# Reading a Nanobody Interface on a Pseudomonas TPR Domain

A tryptophan is the landmark of this site. It sits on a helix of the target, offering a broad aromatic surface, with acidic residues nearby. The target is a MalT-like TPR region domain-containing protein from Pseudomonas, and the sequence below may be one domain of it.

Target sequence: MIETKAHVGLLCVQSLQGSVDNPRLLGDELSHRNVIMDAAVVCERLWMQFGTWLNHERSLYLCALTFNRFGQWQSALDSAGKALVIIESNGVEEVDRAFLLLQVSKACQGLGNRGSADEALHAADRIAQGFDSQLSRWFLDVRSKLKVADFVPAD

The binder is a nanobody, numbered sequentially along the chain shown.

Starting binder: QVQLQESGGGLVQPGGSLRLSCAASGRSLSTYDASWFRQAPGKEREFVATADFNGLLTFYADSVQGRFTVSRDNAKNTVYLQMNSLKPEDTAVYYCAISPFNLRGGGYPYWGQGTQVTVSS

A model of the two together, with the target as the first chain:
């Protein structure tokens, strides 16, 4: 039963990754937004019942990514904030912390809180100064895609 | 600084077995997910298998389910792919990839150079 719950969570993660990488699924992703968001919440509820603090914060990280993907800024901020508290209480995952702070920045931009968005981005950049070149390239790629204006459809 | 080195590839007859290894240096794998991908000539790279950071959760592509087993030894900083009942369609270059927890496609910042697996009679 615990292994089954954990595998459901992994399938949710892989499904979200698969939809981003498959052009045939891009239109389906938008038409299935509520199902995708519900899957992230189910994964969170299942992973909170097993594993370590890493599983717990990563389930909230999944929610934050998903909510930001679909413009649910406050829900993304709440999920990312809870994940950061879990990390701070356990103190050993700086890579997750940096990427979570990028999600905080995006959510704050969506809410119109520029000062908080800039503070979160600066905090993420500080952590990323310790990344090797391969991880830094990936961090900068994700960072370059945070602008809400590029994400919110007005055209 | 992170280097991933695959080994264990080679030529094998259909029905045979191979065990691939991926040794990491420059960074501990203990909080990272590890995956195997493969690419046949003229085809897109495809997912094969994944093991989460502590090895408790594994996931396989349908085409290899029941034949391949992914495992890891975090103390040796190494990931393995046991490949049984090999078929000609398994012929490909196999790549090891390591990532922090990540939901976007193509989100593997660390890749090995690949090891060739050839299945032919």
């Amino acid at each position: 039963m615990i292994e089954t719950k954990a595998h459901v969570g992994l399938l949710c993660v892989q499904s979200l990754q698969g939809s981003v990488d498959n052009p045939r699924l891009l239109g389906d992703e938008l038409s299935h937004r509520n199902v995708i968001m519900d899957a992230a919440v189910v994964c969170e509820r299942l992973w909170m019942q097993f594993g370590t603090w890493l599983n717990h914060e990563r389930s909230l990280y999944l929610c934050a990514l998903t909510f930001n993907r679909f413009g649910q800024w406050q829900s993304a901020l709440d999920s990312a904030g809870k994940a950061l508290v879990i990390i701070e209480s356990n103190g050993v995952e700086e890579v997750d912390r940096a990427f979570l702070l990028l999600q905080v920045s995006k959510a704050c931009q969506g809410l119109g809180n520029r000062g908080s968005a800039d503070e979160a981005l600066h905090a993420a950049d500080r952590i990323a100064q310790g990344f090797d070149s391969q991880l830094s390239r990936w961090f900068l790629d994700v960072r370059s895609k945070l602008k809400v204006a590029d994400f919110v459809p007005a055209d | 600084q992170v280097q991933l080195q695959e080994s264990g590839g080679g030529l094998v007859q259909p029905g045979g077995s191979l065990r691939l290894s991926c040794a990491a240096s420059g960074r501990s794998l203990s909080t990272y997910d590890a995956s195997w991908f493969r690419q046949a000539p003229g085809k897109e790279r495809e997912f094969v298998a994944t093991a989460d950071f502590n090895g408790l959760l594994t996931f396989y592509a349908d085409s290899v389910q029941g034949r391949f087993t992914v495992s890891r030894d975090n103390a040796k900083n190494t990931v393995y792919l046991q490949m049984n009942s090999l078929k000609p369609e398994d012929t490909a270059v196999y790549y090891c990839a390591i990532s922090p927890f990540n939901l976007r496609g193509g989100g593997y910042p660390y890749w090995g150079q690949g090891t060739q697996v050839t299945v032919s009679s």

The landmark is the target's Trp138. In the starting model, binder residues Pro100, Asn102 and Pro109, all in CDR3, packed against it. CDR1 and CDR2 lay mainly toward the target's Trp47, Leu54 and Arg58. Every structure and binding outcome described here came from a prediction model, not from an experiment.

## CDR2 beside Trp47 and Leu54

The first variant combined two swaps: phenylalanine 53 to tryptophan in CDR2 and glycine 105 to leucine in CDR3. It was predicted to bind worse than the starting binder. Phe53 had packed on the target's Leu54 and Asn55; Trp53 packed on Thr52 and Leu54. Gly105 had only approached the target's Asp21, whereas Leu105 packed on Gln17. Perhaps the added bulk brought too little in return, but the swaps were not separated.

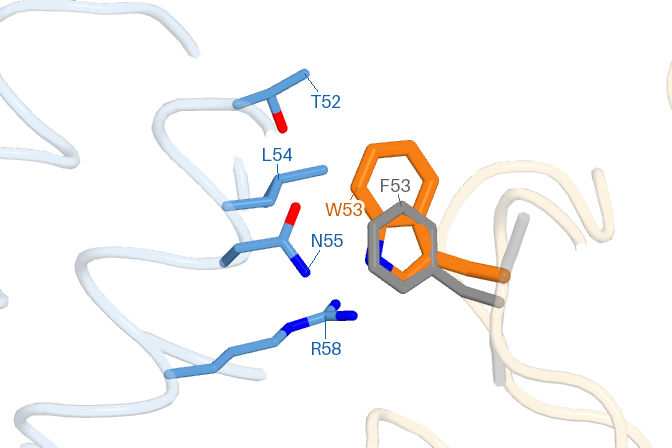
Phenylalanine 53 (gray) to tryptophan (orange), with target residues Thr52, Leu54, Asn55 and Arg58 in blue. Only one of the repeated predictions is pictured each time, with dashes for its possible hydrogen bonds; some don't hold up in repeat predictions, and the text doesn't count them.

From the same starting binder, the next variant carried arginine 27 to lysine in CDR1 and leucine 57 to methionine in CDR2. It came out behind in the prediction. Arg27 had formed a salt bridge with the target's Asp132, while Lys27 was merely nearby. Met57 kept Leu57's packing on Ala6 and Trp47 and added Leu10. Binder Asn102 also lost its backbone hydrogen bond to Gln17. The weaker charge pairing may have cost something, though both swaps were made together.

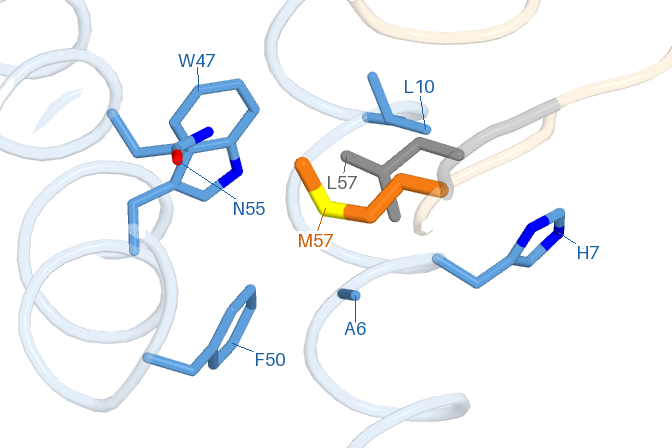
Leucine 57 to methionine, with target residues including Ala6, Leu10 and Trp47.

Another variant joined phenylalanine 53 to histidine with glycine 107 to aspartate in CDR3. This one was predicted to bind better and became the current lead. His53 kept packing on the target's Leu54 and gained a hydrogen bond to Thr52, giving up Asn55. Gly107 had hardly met Trp138; Asp107 hydrogen-bonded to it through both backbone and side chain, despite sitting near the like-charged Asp141. Binder Phe101 also gained packing on Asp96, Phe99 and Trp138. The new polar partners plausibly helped, but the pair cannot be divided.

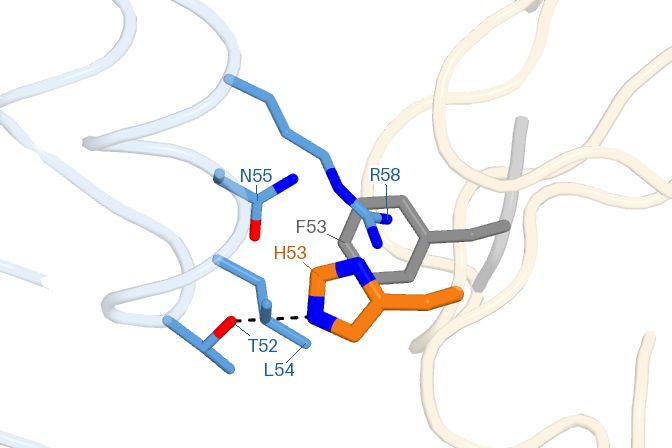
Phenylalanine 53 to histidine, with target residues Thr52, Leu54, Asn55 and Arg58.

## CDR1 and the middle of CDR3

Four swaps came next: threonine 31 to asparagine in CDR1, phenylalanine 59 to methionine in CDR2, and aspartate 107 to valine and tyrosine 110 to serine in CDR3. The variant came out far behind the current lead. Thr31 had packed on the target's Leu54, hydrogen-bonded to Glu93 and made a backbone hydrogen bond to Arg58. Phe59 had packed on Leu11, Asp107 had bonded to Trp138, and Tyr110 had hydrogen-bonded to Asp132 while covering it and Gln134. The model could not place this variant reliably, so its new contacts cannot be read. Serine's lack of an aromatic ring may have hurt, but four changes share the result.

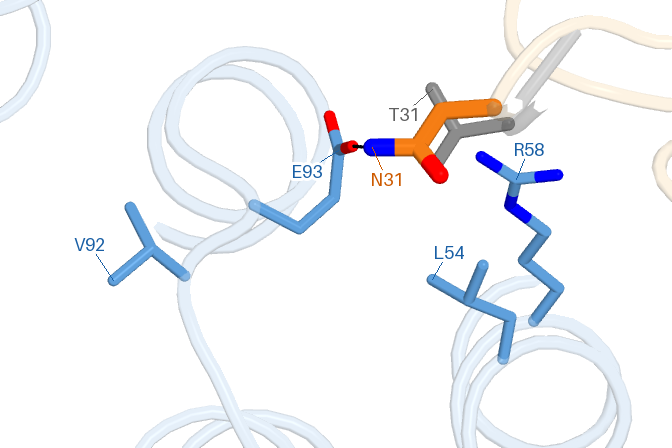
Threonine 31 to asparagine, with target residues Leu54, Arg58, Val92 and Glu93.

Leucine 29 to phenylalanine in CDR1 was then paired with leucine 103 to serine in CDR3. The prediction put this variant ahead, and it became the current lead. Neither residue 29 side chain held a steady target contact. Leu103 had been only marginally near the target's Leu10 and Gln14, and Ser103 touched nothing steadily. Binder Asn102 gained a hydrogen bond to Gln14, yet the salt bridges from Arg27 to Asp132 and from Asp33 to Arg58 disappeared. The contacts do not explain the gain.

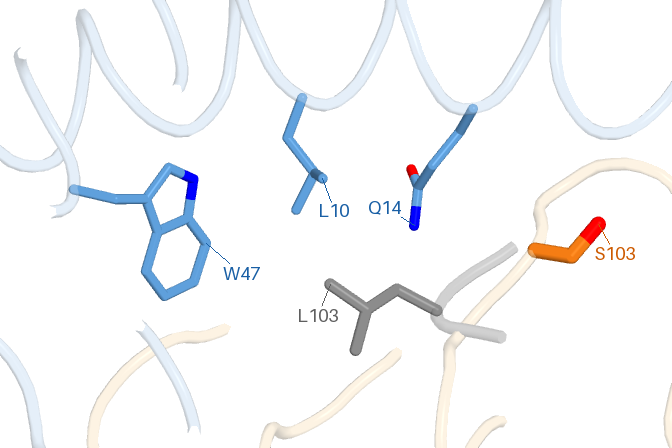
Leucine 103 to serine, with target residues Leu10, Gln14 and Trp47.

Serine 103 to aspartate and tyrosine 110 to asparagine, both in CDR3, made up the following variant. It was predicted to bind far worse. Ser103 had no steady partner to lose, but Tyr110 still hydrogen-bonded to the target's Asp132 and packed on Asp132 and Gln134. Again, no reliable placement emerged. Asparagine has no ring to replace tyrosine's packing, which may be part of the reason; the role of Asp103 remains unresolved.

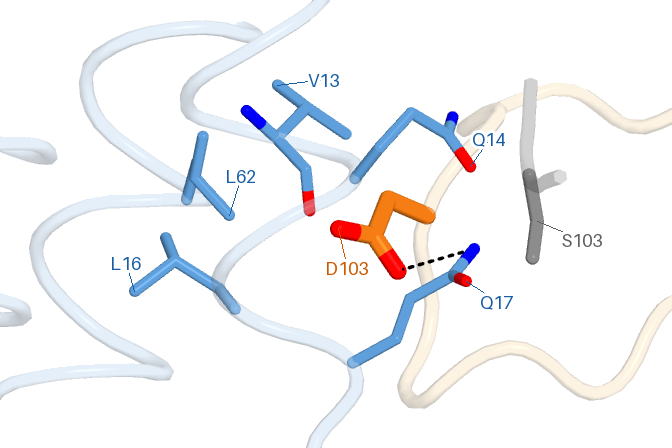
Serine 103 to aspartate, with target residues including Val13, Gln14 and Gln17.

## Trp47 at one end, Trp138 at the other

One variant changed leucine 57 to histidine in CDR2 and proline 109 to aspartate in CDR3. It fell far behind in the prediction. Leu57 had packed on the target's Trp47, and Pro109 on Leu135 and Trp138. With no dependable pose for the variant, the replacements' contacts are unknown. A charged aspartate probably suits the nonpolar surroundings of Pro109 poorly, but histidine could also have contributed.

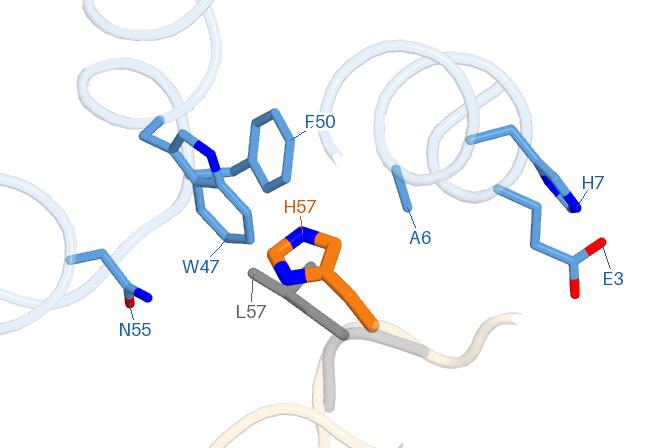
Leucine 57 to histidine, with target residues including Ala6, Trp47 and Phe50.

Leucine 57 to tryptophan was tried with aspartate 107 to methionine. The variant was predicted to bind worse than the current lead. Trp57 packed more widely, on the target's Ala6, Leu10 and Trp47. Met107 still packed on Trp138 but lost Asp107's hydrogen bond to it, even as it removed a like charge near Asp21 and Asp141. That lost bond may have outweighed the wider packing.

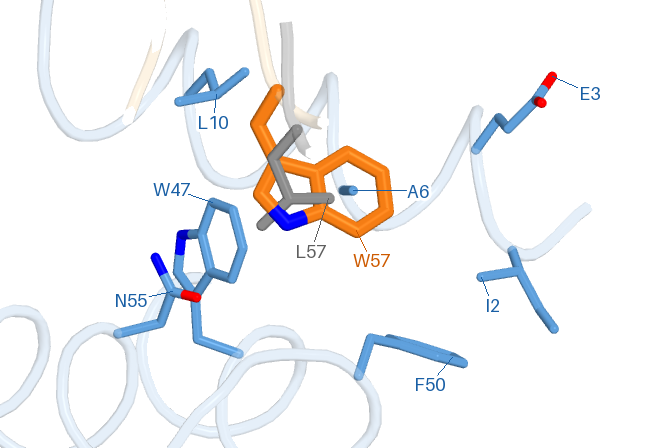
Leucine 57 to tryptophan, with target residues including Ala6, Leu10 and Trp47.

Two CDR3 aromatics changed next: phenylalanine 101 to tyrosine and tyrosine 110 to phenylalanine. The result was predicted to be far worse. Tyr101 stayed packed on the target's Arg58, Tyr61 and Trp138 but lost Asp96 and Phe99. Phe110 kept Gln134 but lost both the hydrogen bond to Asp132 and the packing there. Without a hydroxyl, phenylalanine could not replace that bond, a likely cost even though Arg27 regained its salt bridge with Asp132.

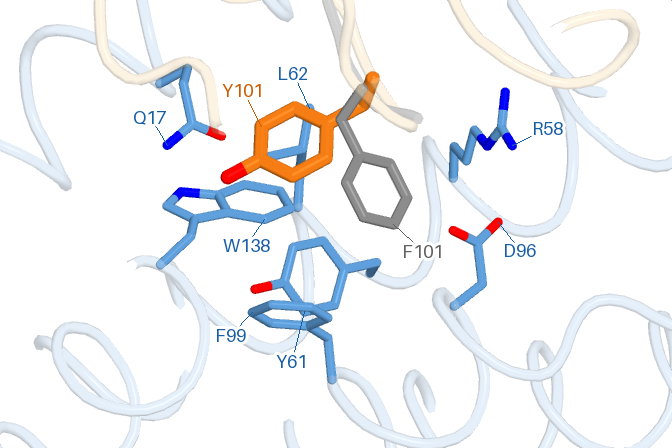
Phenylalanine 101 to tyrosine, with target residues including Arg58, Tyr61, Phe99 and Trp138.

## CDR3 along Gln17 and Asp21

Serine 99 to glycine and asparagine 102 to isoleucine, both in CDR3, formed the next variant. It was predicted to bind better and became the current lead. Ser99 had only brushed the target's Trp138, and Gly99 made no steady contact. Asn102's hydrogen bond to Gln14 gave way to Ile102 packing on Gln17, with a backbone hydrogen bond to the same residue. Binder Tyr110 also gained Leu135, although Thr31 lost its bond to Glu93. Isoleucine's nonpolar bulk may have favored the packing, but the swaps were tested together.

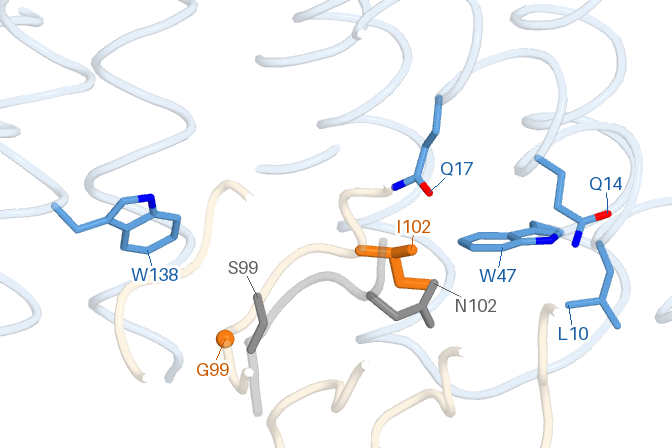
Serine 99 to glycine and asparagine 102 to isoleucine, with target residues including Gln14, Gln17 and Trp138.

A four-part variant held aspartate 52 to glycine and threonine 58 to serine in CDR2, with arginine 104 to proline and glycine 105 to proline in CDR3. It came out far behind. Asp52's hydrogen bond to the target's Asn55 vanished, as did Thr58's marginal approach to Leu10. Arg104 and Gly105 had each made a backbone hydrogen bond to Asp21; the prolines packed on Gln17 instead, and Pro104 also reached Val13. The whole pose shifted, and His53 lost Thr52 and Leu54. Proline's restricted backbone may suit this stretch badly.

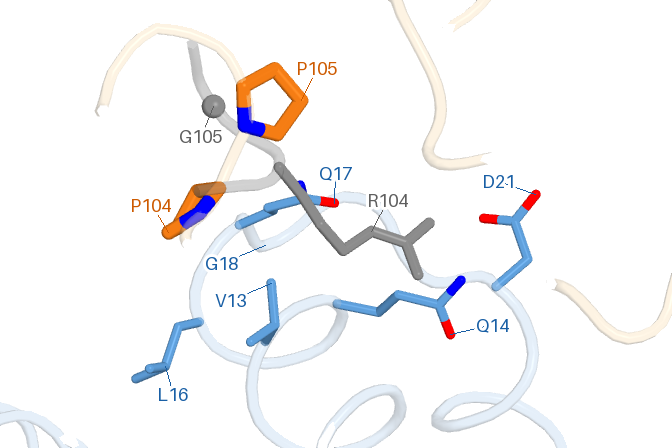
Arginine 104 and glycine 105 to proline, with target residues including Val13, Gln17 and Asp21.

Aspartate 33 to serine and alanine 34 to glycine in CDR1 were then joined to serine 103 to arginine and arginine 104 to leucine in CDR3. This variant was predicted to bind better and became the current lead. Asp33 had only neared the target's Arg58, and neither residue 34 side chain had a steady partner. Arg103 formed a salt bridge with Asp21, where Ser103 had been only nearby. Leu104 kept the packing on Gln17 but lost the backbone bond to Asp21. Thr31 regained its bond to Glu93. Opposite charges at 103 and Asp21 offer a plausible reason, not an isolated one.

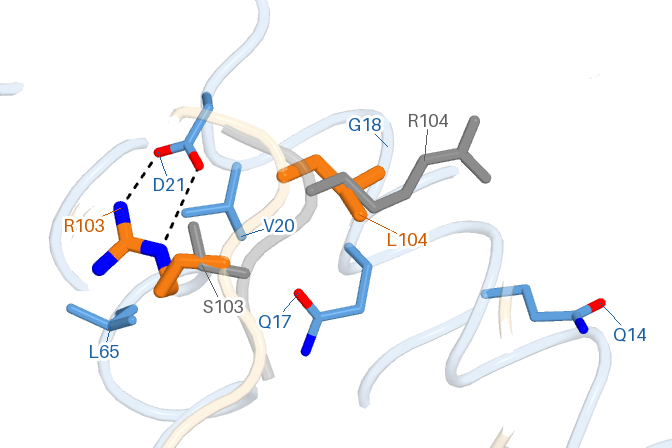
Serine 103 to arginine and arginine 104 to leucine, with target residues including Gln17 and Asp21.

## Tyr110 and Thr31 at the edges

Tyrosine 108 to methionine and tyrosine 110 to histidine, both in CDR3, came next. The variant was predicted to bind far worse. Tyr108 had been only marginally near the target's Trp138, and Met108 had no steady contact. Tyr110 had hydrogen-bonded to Asp132 and packed on Asp132, Gln134 and Leu135; His110 bonded to and packed on Gln134 alone. The smaller ring may have been a poor substitute.

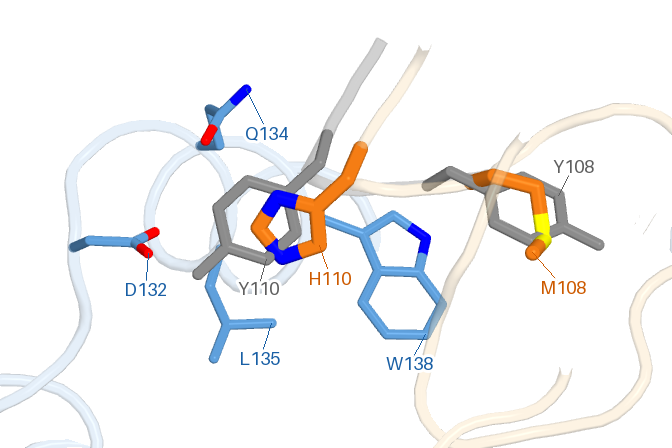
Tyrosine 108 to methionine and tyrosine 110 to histidine, with target residues Asp132, Gln134, Leu135 and Trp138.

Threonine 31 to methionine was paired with glycine 105 to lysine. It came out behind the current lead. Met31 packed on the target's Trp53 and Leu54 and kept the backbone hydrogen bond to Arg58, but lost the bond to Glu93. Lys105 packed on Asp21 in place of Gly105's backbone hydrogen bond. Methionine's nonpolar side chain could not replace the link to Glu93, one possible cost.

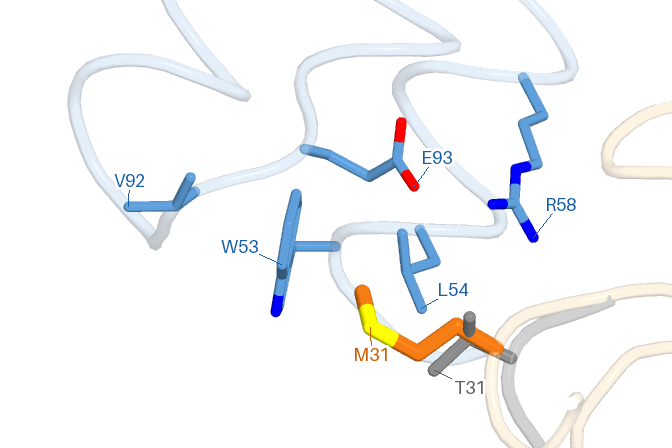
Threonine 31 to methionine, with target residues including Trp53, Leu54, Arg58 and Glu93.

The next variant carried threonine 31 to serine, phenylalanine 101 to proline, leucine 104 to phenylalanine and tyrosine 110 to tryptophan. Its predicted binding was far worse. Ser31 kept both hydrogen bonds but lost Leu54. Pro101 retained only Arg58 from Phe101's wide set of target partners, and Phe104 moved from Gln17 to Gln14. Trp110 preserved all of Tyr110's contacts, yet the pose shifted. Losing the aromatic ring at 101 may have mattered, though the result belongs to all four swaps.

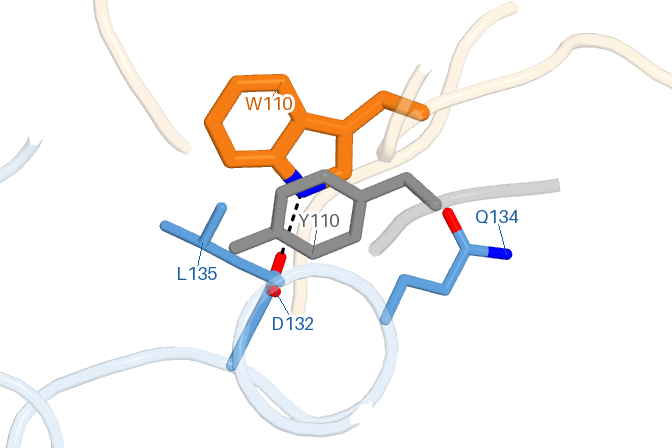
Tyrosine 110 to tryptophan, with target residues Asp132, Gln134 and Leu135.

## The CDR3 core

Isoleucine 102 to glutamine met proline 109 to phenylalanine in another CDR3 variant. It was predicted to bind far worse. Ile102's packing on the target's Gln17 was lost, and its backbone hydrogen bond moved to Gln14. Phe109 still packed on Leu135 and Trp138, but the pose shifted and Asp52 lost Asn55. The larger side chain at 109 may have disturbed the fit, though the polar swap at 102 is an equal suspect.

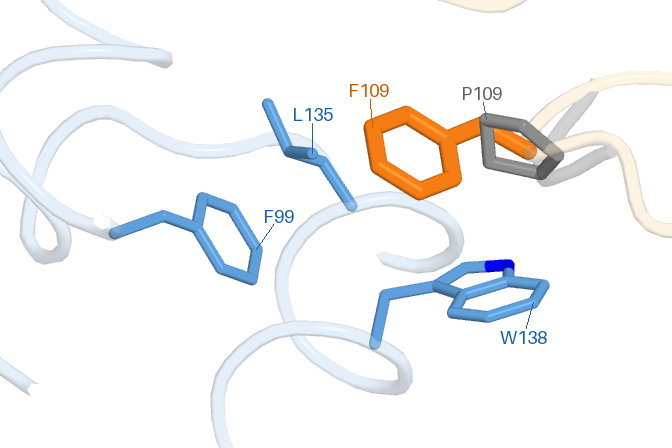
Proline 109 to phenylalanine, the old binder laid onto the new pose, with target residues Phe99, Leu135 and Trp138.

Histidine 53 to aspartate and threonine 58 to lysine in CDR2 were combined with leucine 104 to serine and proline 109 to tyrosine in CDR3. The prediction placed this variant far behind. Asp53 lost the hydrogen bond to the target's Thr52 and the packing on Leu54. Lys58 found no steady partner, and Ser104 lost Gln17. Tyr109 packed on Val95 and Phe99 as well as Leu135 and Trp138, but the pose shifted. Its added packing evidently did not offset the combined losses.

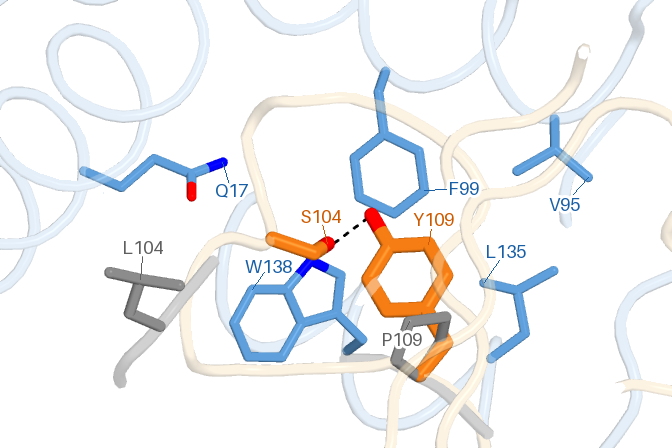
Leucine 104 to serine and proline 109 to tyrosine, the old binder laid onto the new pose, with target residues including Gln17, Leu135 and Trp138.

Phenylalanine 101 to glutamine was tried with leucine 104 to isoleucine. The variant was predicted to bind worse. Gln101 kept the target's Arg58 and Tyr61 but lost Asp96, Phe99 and Trp138. Ile104 packed on Gln14 rather than Gln17, and Gly105 lost its backbone bond to Asp21. Glutamine has no aromatic ring to match phenylalanine's packing, a likely part of the cost.

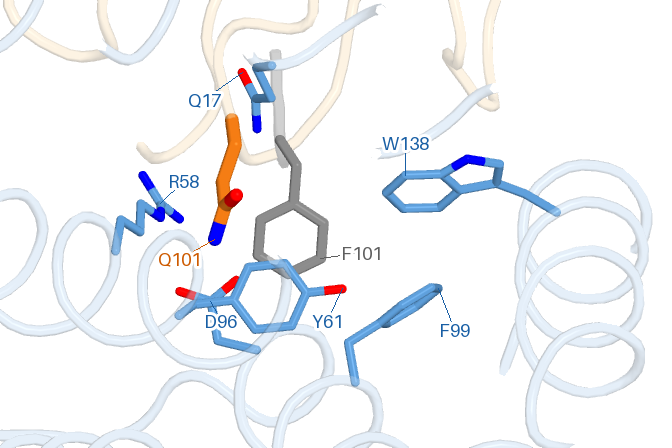
Phenylalanine 101 to glutamine, with target residues including Arg58, Tyr61, Phe99 and Trp138.

The overall best was therefore the variant that introduced Ser33, Gly34, Arg103 and Leu104, on top of the earlier gains. It was predicted to bind far better than the starting binder, with a confidently modeled interface.

Best binder: QVQLQESGGGLVQPGGSLRLSCAASGRSFSTYSGSWFRQAPGKEREFVATADHNGLLTFYADSVQGRFTVSRDNAKNTVYLQMNSLKPEDTAVYYCAIGPFIRLGGDYPYWGQGTQVTVSS

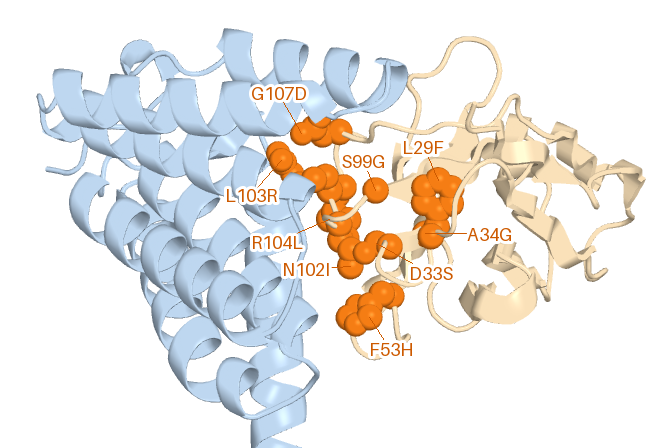
The whole final complex, with the target pale blue, the binder pale orange and the side chains that differ from the start shown as orange spheres.

## What this target wants from a binder

The predictions favor a CDR3 that carries most of the interface. Position 110 wants tyrosine, which both hydrogen-bonds to the target's Asp132 and packs beside it; every replacement came in a far worse variant, always with other swaps. Position 101 favors phenylalanine, packed among Arg58, Tyr61, Phe99 and Trp138. Proline fits best at 109, where neither charge nor a larger aromatic did well. Aspartate at 107 suits Trp138, despite its acidic neighbors.

Near Gln17 and Asp21, the best combination had isoleucine at 102, arginine at 103, leucine at 104 and glycine at 105. Arginine's charge complements Asp21, but its benefit was never isolated.

In CDR2, the predictions favor histidine at 53 and leucine at 57, where wider packing did not bring a better result. In CDR1, threonine at 31 combines packing on Leu54 with hydrogen bonds to Arg58 and Glu93. The things to avoid are lost aromatic packing at 101 or 110, prolines at 104 and 105 together, and bulk added for its own sake. Because swaps were always combined, these remain preferences to test one at a time.